# Mutations in a minibinder against an EexN family lipoprotein

A lone tyrosine is the only aromatic residue at the site considered here on the EexN family lipoprotein of *Serratia fonticola*. Around it lies a mostly helical surface that mixes small and aliphatic side chains with many charged ones.

Target sequence: MKLKVMLLIISSILISGCGEEEVKSKQWWIEHPEETVNKYLECKKSGKDTPNCRNISDASIHLSKIHEPMKRIAKEEADKIKKDRGL

Starting minibinder, 94 residues: SFTERVRRIKRRLQRLVRRNRGKIRQEIFGVYFLLQELEELIEAFERKASGSSTTTTTTTTATTTASVSELLRQIERLMRMLERIIEELERAQQ

In silico complex, binder last:
């Protein structure tokens, strides 16, 4: 019993280390707004210039007009720009 | 004119996005939000200057209470802010 549970946990951890992520279109990210918010934050933190992060960036601009969580992120970033640059 | 300055801002911003995706991209998202606010202000100004009271889709700013003079001041302030930010981002790209 305990060994089976441990093996399932270990297998899940090991599988997640794979690497190559499927590239999804800008339109796919627009159609999956909650995933886009999460991935936008990951892309911002990592600073990576991947095809997905480029598509997510474009989708986020669109979503900031119609999806409130993304709009809030955009507003927070705009407020930071104004503060940091003395505007 | 406001339309020409906005079109120039949009072209410069698109160029920044194409040429720099890393660190500059972190700031560009907020710049797009400011650009949206500017466009909403211009639309509100045009409605008030034309006598039209109808909005179609966007809604959130308190556009019905601001005078034409106040809208003009807000537009000019935000326009100059965006132009300065874009100039700084272009300089950092180099």
């Amino acid at each position: 019993m305990k060994l089976k549970v441990m093996l399932l946990i270990i297998s899940s951890i090991l599988i997640s280390g794979c690497g190559e992520e499927e590239v999804k279109s800008k339109q796919w990210w627009i159609e999956h707004p909650e995933e886009t918010v999460n991935k936008y934050l990951e892309c911002k933190k990592s600073g990576k210039d991947t095809p997905n992060c480029r598509n997510i960036s474009d989708a986020s601009i669109h979503l900031s007009k119609i999806h409130e969580p993304m709009k809030r992120i955009a507003k927070e970033e705009a407020d930071k720009i104004k503060k940091d640059r003395g505007l | 004119s406001f339309t020409e300055r906005v079109r120039r801002i949009k072209r410069r911003l698109q160029r920044l996005v194409r040429r720099n995706r890393g660190k500059i991209r972190q700031e560009i998202f907020g710049v797009y939000f400011l650009l949206q606010e500017l466009e909403e202000l211009i639309e509100a100004f045009e409605r008030k200057a034309s006598g039209s009271s109808t909005t179609t889709t966007t809604t959130t700013t308190a556009t019905t209470t601001a005078s034409v003079s106040e809208l003009l001041r807000q537009i000019e302030r935000l326009m100059r802010m965006l132009e300065r930010i874009i100039e700084e981002l272009e300089r950092a790209q180099q």

All structures and outcomes below are computed, and none has been confirmed by experiment. Each step mutates the parent sequence, meaning the best binder design so far, and its mutations are carried forward only if predicted binding improves.

## F to L at position 33

Changing F to L at position 33 probably gives a far worse binder. On the binder's second helix, F33 lies against target K71, A74, K75 and A78. Leucine keeps all but K71, and new contacts elsewhere do not compensate, which suggests that this patch suits the broader aromatic ring.

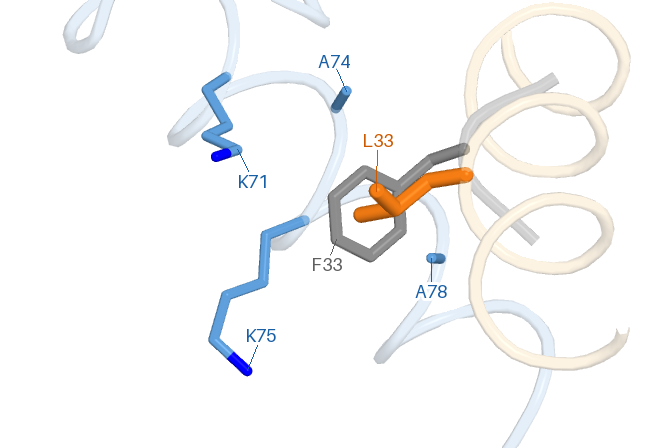
Binder F (gray) to L (orange) at position 33, with target K71, A74, K75 and A78 in blue. Here and below, any dashes link polar atoms that lie close in one sampled model; the text counts only contacts that most of the models share.

## F to K at position 29

With F to K at position 29 installed, the design is predicted to bind about equally well. Phenylalanine occupies a largely hydrophobic patch that includes target Y40, I61, M70 and A74, whereas lysine meets target S57 and forms a salt bridge with D58. The pose shifts, bringing binder F33 onto target S60 and I61, which may offset the lost packing.

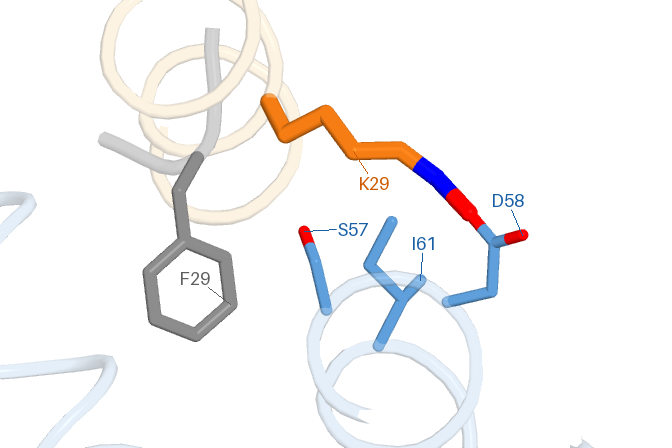
F to K at position 29 near target S57, D58 and I61, with the old binder laid onto the new pose.

## R to E at position 21

When R to E at position 21 is introduced, predicted binding weakens. This binder loop arginine rests against target R54 despite their like charges, while glutamate only grazes R54 and D49. Lost packing, or the nearby acidic D49, may outweigh any benefit of reversing the charge.

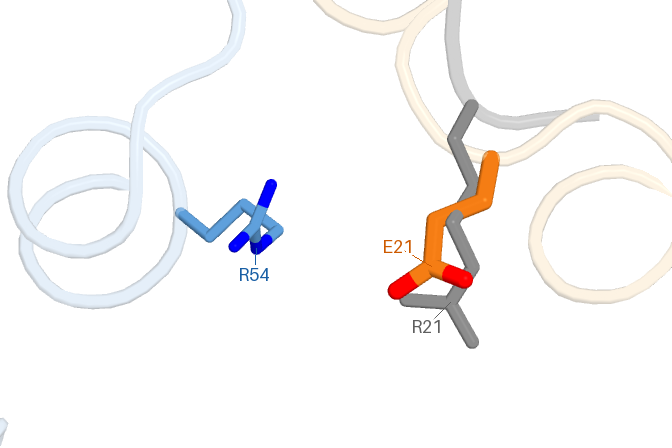
R to E at position 21 near target R54, with the old binder superposed on the new pose.

## R to W at position 21

Against the parent sequence, R to W at position 21 is predicted to make a much poorer binder. Tryptophan lies against target R54 as arginine does, so the contacts do not explain the loss.

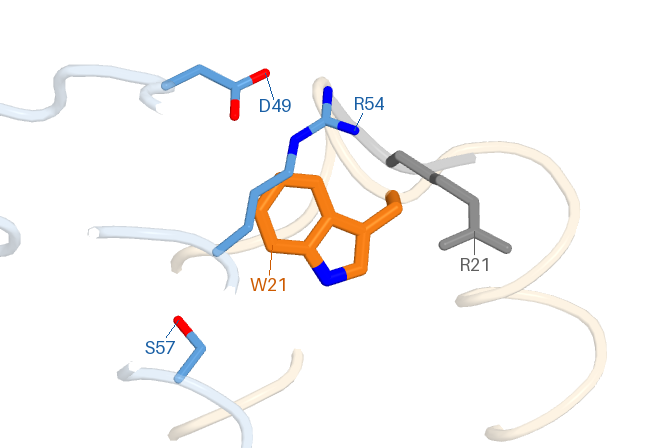
R to W at position 21 near target D49, R54 and S57, with the old binder superposed on the new pose.

## R to W at position 25, L to Q at 34 and I to W at 85

Together, these mutations are expected to give a worse binder. Binder W25 trades arginine's salt bridge to target D49 and hydrogen bond to the K48 backbone for packing against Y40, C43, K44 and S57. Binder Q34 adds a hydrogen bond to target K82, and binder W85 extends to target A78 and K82. Binder F29 and F33 both lose contacts, a possible cost that cannot be assigned to any one mutation.

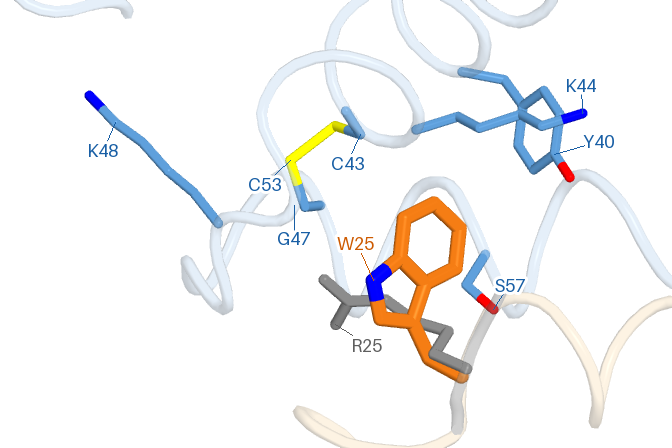
R to W at position 25, with target Y40, C43, K44, K48 and S57.

## R to Y at position 25

With R to Y at position 25 in place, the model gives an equivalent binder. Tyrosine leans on target S57 and gives up the polar links to K48 and D49, so these appear replaceable.

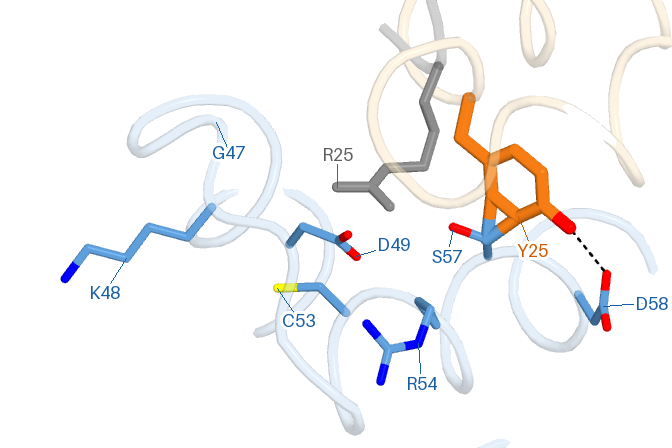
R to Y at position 25, with target K48, D49 and S57.

## Y to W at position 32, L to Y at 34 and I to F at 85

When these substitutions enter the parent sequence, computed binding is greatly weakened. Binder positions 32 and 85 keep their partners, while binder Y34 exchanges packing against target K82 for a hydrogen bond to D79. The added bulk may fit poorly, although no mutation is isolated.

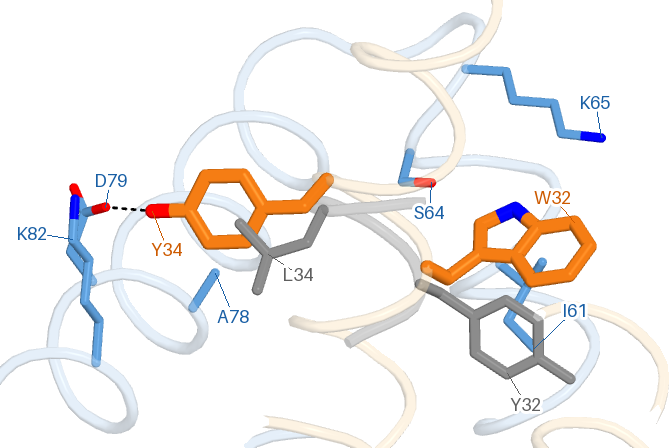
L to Y at position 34 and Y to W at 32, with target I61, A78, D79 and K82.

## G to Y at position 30

Relative to the parent sequence, G to Y at position 30 is predicted to leave a far poorer binder. Glycine just brushes target A74, E77, A78 and I81. Tyrosine reaches target A78, I81, K82 and L87, but the pose shifts and binder F29, F33 and L34 each lose contact area. Having no side chain probably lets glycine bring the helices close together.

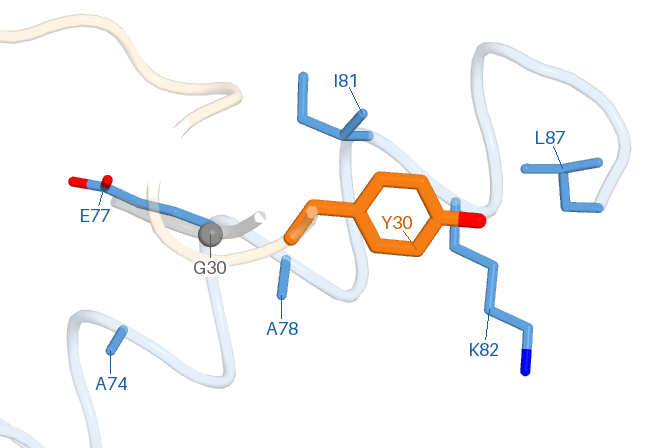
G to Y at position 30, with target A78, I81, K82 and L87.

## Q to M at position 26

Changing Q to M at position 26 yields a better predicted binder, which becomes the parent sequence. Glutamine touches target K44 and hydrogen bonds to its backbone, whereas methionine settles among target Y40, C43, K44, C53 and S57. A flexible, nonpolar chain plausibly suits the aromatic ring and cysteine sulfurs better than an amide does.

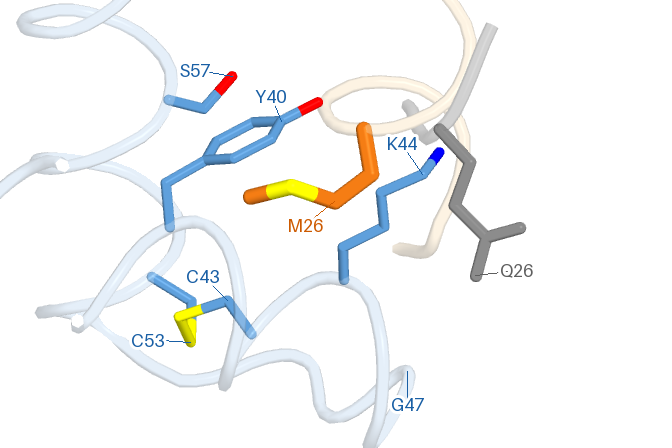
Q to M at position 26, with target Y40, C43, K44, C53 and S57.

## L to K at position 34, E to N at 37 and E to D at 88

With these mutations installed, the binder is predicted to be far inferior. In the parent sequence, L34 meets target A78, I81 and K82, while binder E37 and E88 form salt bridges with target K82 and R85, respectively. The mutant cannot be placed reliably, so its contacts are unknown. Adding a lysine and removing an acid beside target K82 may be unfavorable.

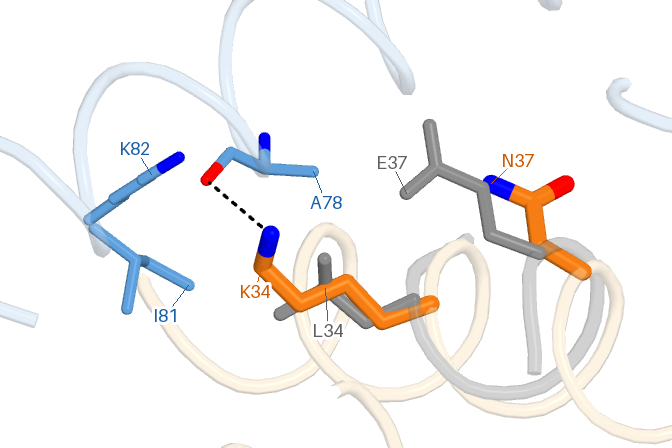
L to K at position 34 and E to N at 37, with target A78, I81 and K82.

## K to Q at position 23, G to K at 30 and L to F at 34

When this combination is introduced, modelled binding falls sharply. Binder Q23 gains a backbone hydrogen bond with target G47, but binder K30 approaches the like charge of target K44, and binder F34 loses target A78. Repulsion and crowding are both plausible, and cannot be separated here.

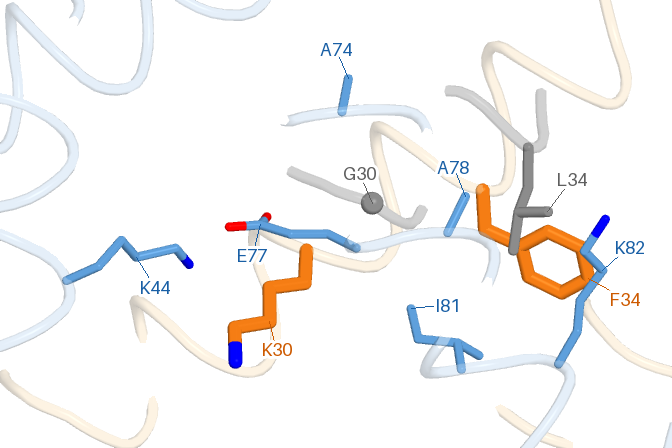
L to F at position 34 and G to K at 30, with target K44, E77, A78, I81 and K82.

## M to L at position 26, F to Y at 29 and E to D at 88

Against the parent sequence, these changes are predicted to make a poorer binder. The pose shifts, with binder L26 touching target G47 and the K44 residue through a backbone hydrogen bond, away from Y40 and the cysteines. Binder Y29 hydrogen bonds to target D58, and binder D88 keeps the salt bridge to target R85. Losing the methionine's packing may contribute, but is not tested alone.

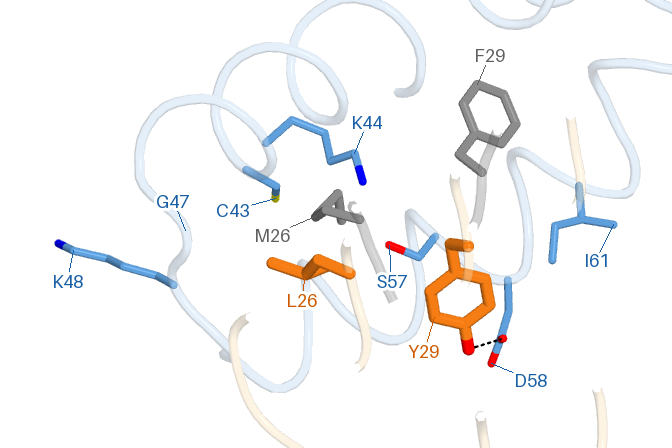
F to Y at position 29 and M to L at 26, with target K44, G47, S57, D58 and I61.

## V to M at position 17, F to V at 29 and Q to K at 36

This set is expected to give a better binder, and it is carried forward. On the binder's first helix, M17 reaches target S57, where valine has no steady contact. Binder V29 sits against target S57 and I61, vacating most of phenylalanine's patch, and binder K36 rests on target S64 and K65, which glutamine only skims. The longer chains may extend the interface, but the gain belongs to the set as a whole.

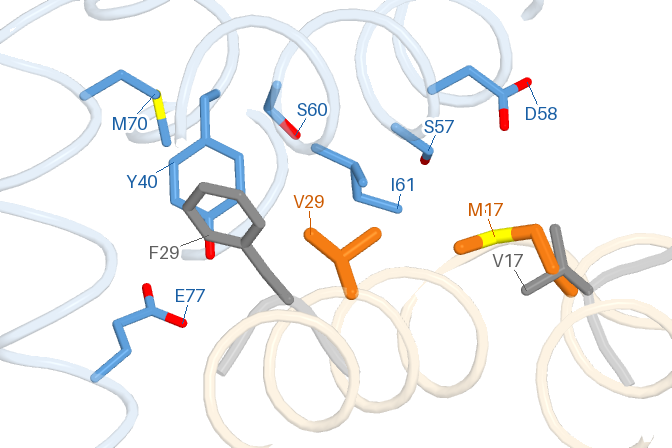
F to V at position 29 and V to M at 17, with target Y40, S57, I61 and M70.

## L to Y at position 78

With L to Y at position 78 installed, the binder is predicted to be equivalent. This third-helix position stays against target K82 and adds a hydrogen bond to it, perhaps worth little where water competes for the lysine.

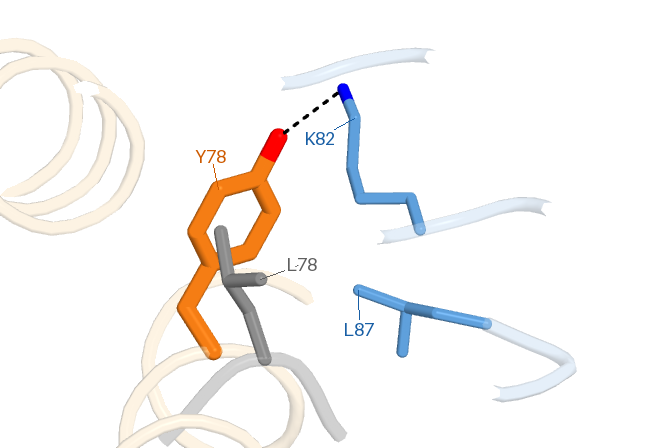
L to Y at position 78, with target K82 and L87.

## R to K at position 21

When R to K at position 21 is introduced, computed binding is essentially unchanged. Lysine keeps the positive charge and the contact with target D49 but leaves R54, suggesting that the latter contact is dispensable in this parent sequence.

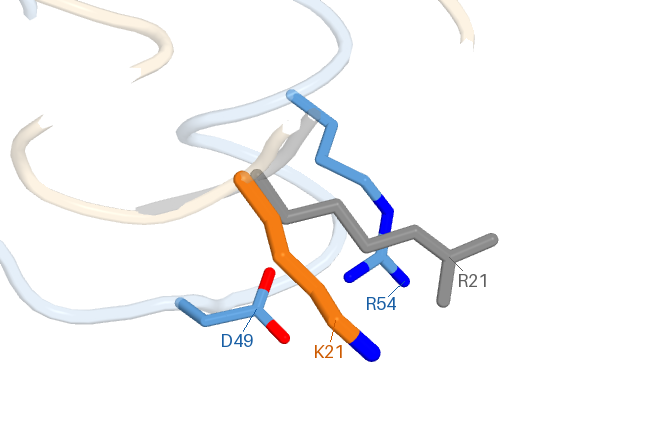
R to K at position 21, with target D49 and R54.

## R to K at position 21, K to L at 36 and E to Q at 37

Compared with the parent sequence, these mutations leave predicted binding about the same. Binder K21 again meets target D49, and binder L36 retains target K65. Binder Q37 replaces the salt bridge to target K82 with a hydrogen bond and removes a like charge near target D79, effects that may cancel.

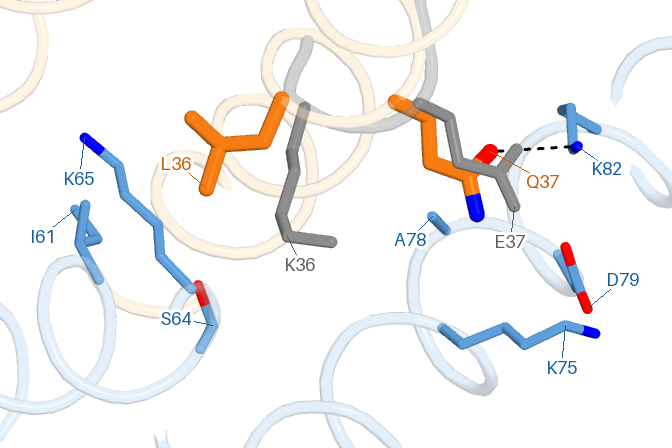
E to Q at position 37 and K to L at 36, with target S64, K65, D79 and K82.

## G to Q at position 22, I to Y at 85 and E to W at 88

The prediction for this combination is a worse binder. Binder Q22 hydrogen bonds to the target G47 backbone and binder Y85 adds target I81, but binder W88 cannot keep the salt bridge to target R85. The pose shifts and binder K23 and R25 lose hydrogen bonds, so the combined polar losses may exceed the gains.

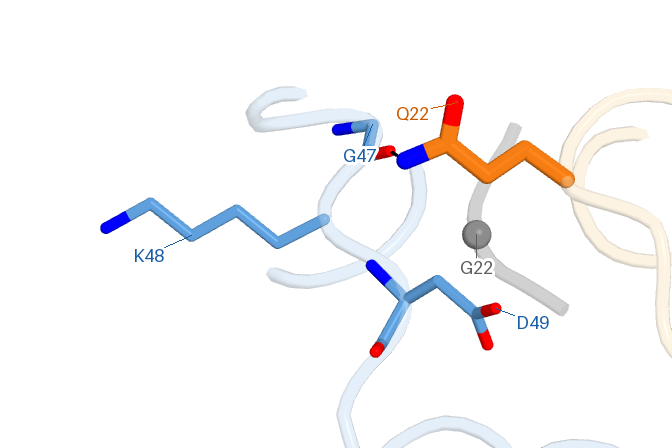
G to Q at position 22, with target G47, K48 and D49.

## L to W at position 34

With L to W at position 34 in place, the binder is expected to be far inferior. Tryptophan keeps target A78 and K82 and even hydrogen bonds to the A78 backbone, yet binder R25, K36 and L78 lose contacts. The large ring probably disturbs how the rest of the binder sits.

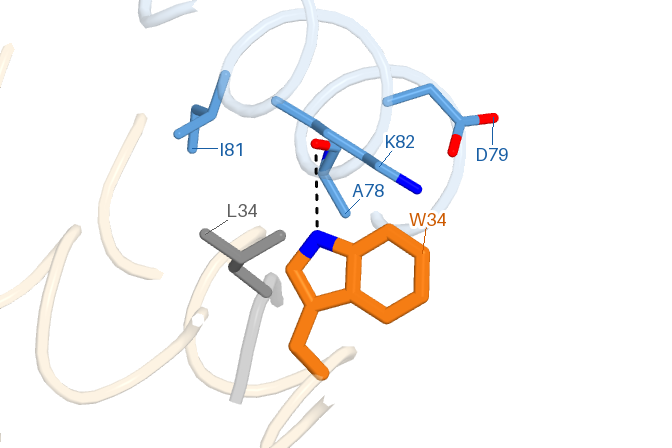
L to W at position 34, with target A78, D79, I81 and K82.

## M to S at position 17, R to S at 21 and I to V at 86

When these mutations are introduced, predicted binding is essentially unchanged. Binder S17 loses target S57, binder S21 hydrogen bonds to target D49, and binder position 86 remains without steady contact. Long side chains at 17 and 21 thus seem unnecessary, though compensation is possible.

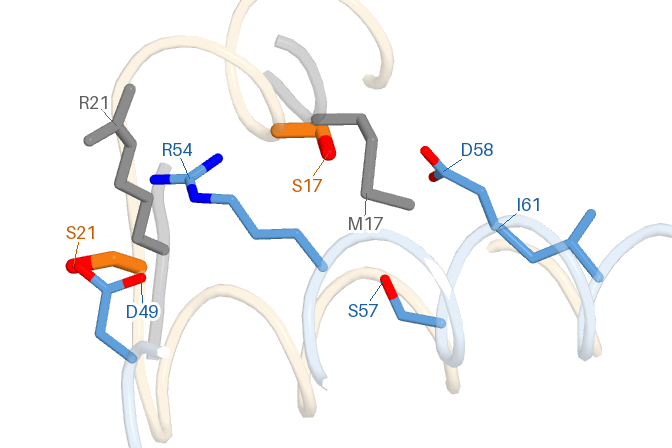
R to S at position 21 and M to S at 17, with target D49, R54 and S57.

## The resulting design

The best design carries V to M at position 17, Q to M at 26, F to V at 29 and Q to K at 36. It is predicted to bind far better than the starting design, with a confidently modelled interface.

Final sequence: SFTERVRRIKRRLQRLMRRNRGKIRMEIVGVYFLLKELEELIEAFERKASGSSTTTTTTTTATTTASVSELLRQIERLMRMLERIIEELERAQQ

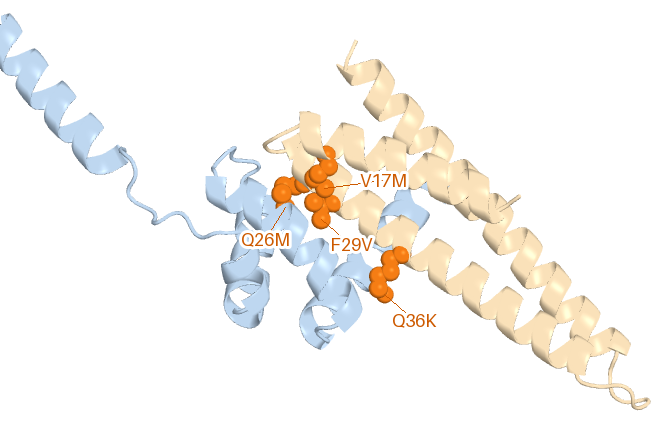
The final complex, with the target pale blue, the binder pale orange and side chains that differ from the start as orange spheres.

## What the predictions favor

The binder's second helix carries most of the interface. The predictions favor methionine at position 26, against target Y40, C43 and K44, and this is the only gain traced to a single mutation. They also favor glycine at 30, leucine at 34 beside target A78 and K82, and phenylalanine at 33. In the final complex, that ring lies against target Y40, S64, M70, A74 and E77, the patch first held by binder F29. Binder position 29 is more permissive, accepting lysine or, alongside M17 and K36, valine.

Around this core, binder R25, E37 and E88 pair with target D58, K82 and R85, respectively, although uncharged replacements at 25 and 37 can be tolerated. The predictions argue against glutamate or tryptophan at binder position 21, against reducing F33 to leucine, and against bulky side chains at 30 and 34, where a new local contact can come at the expense of the wider fit.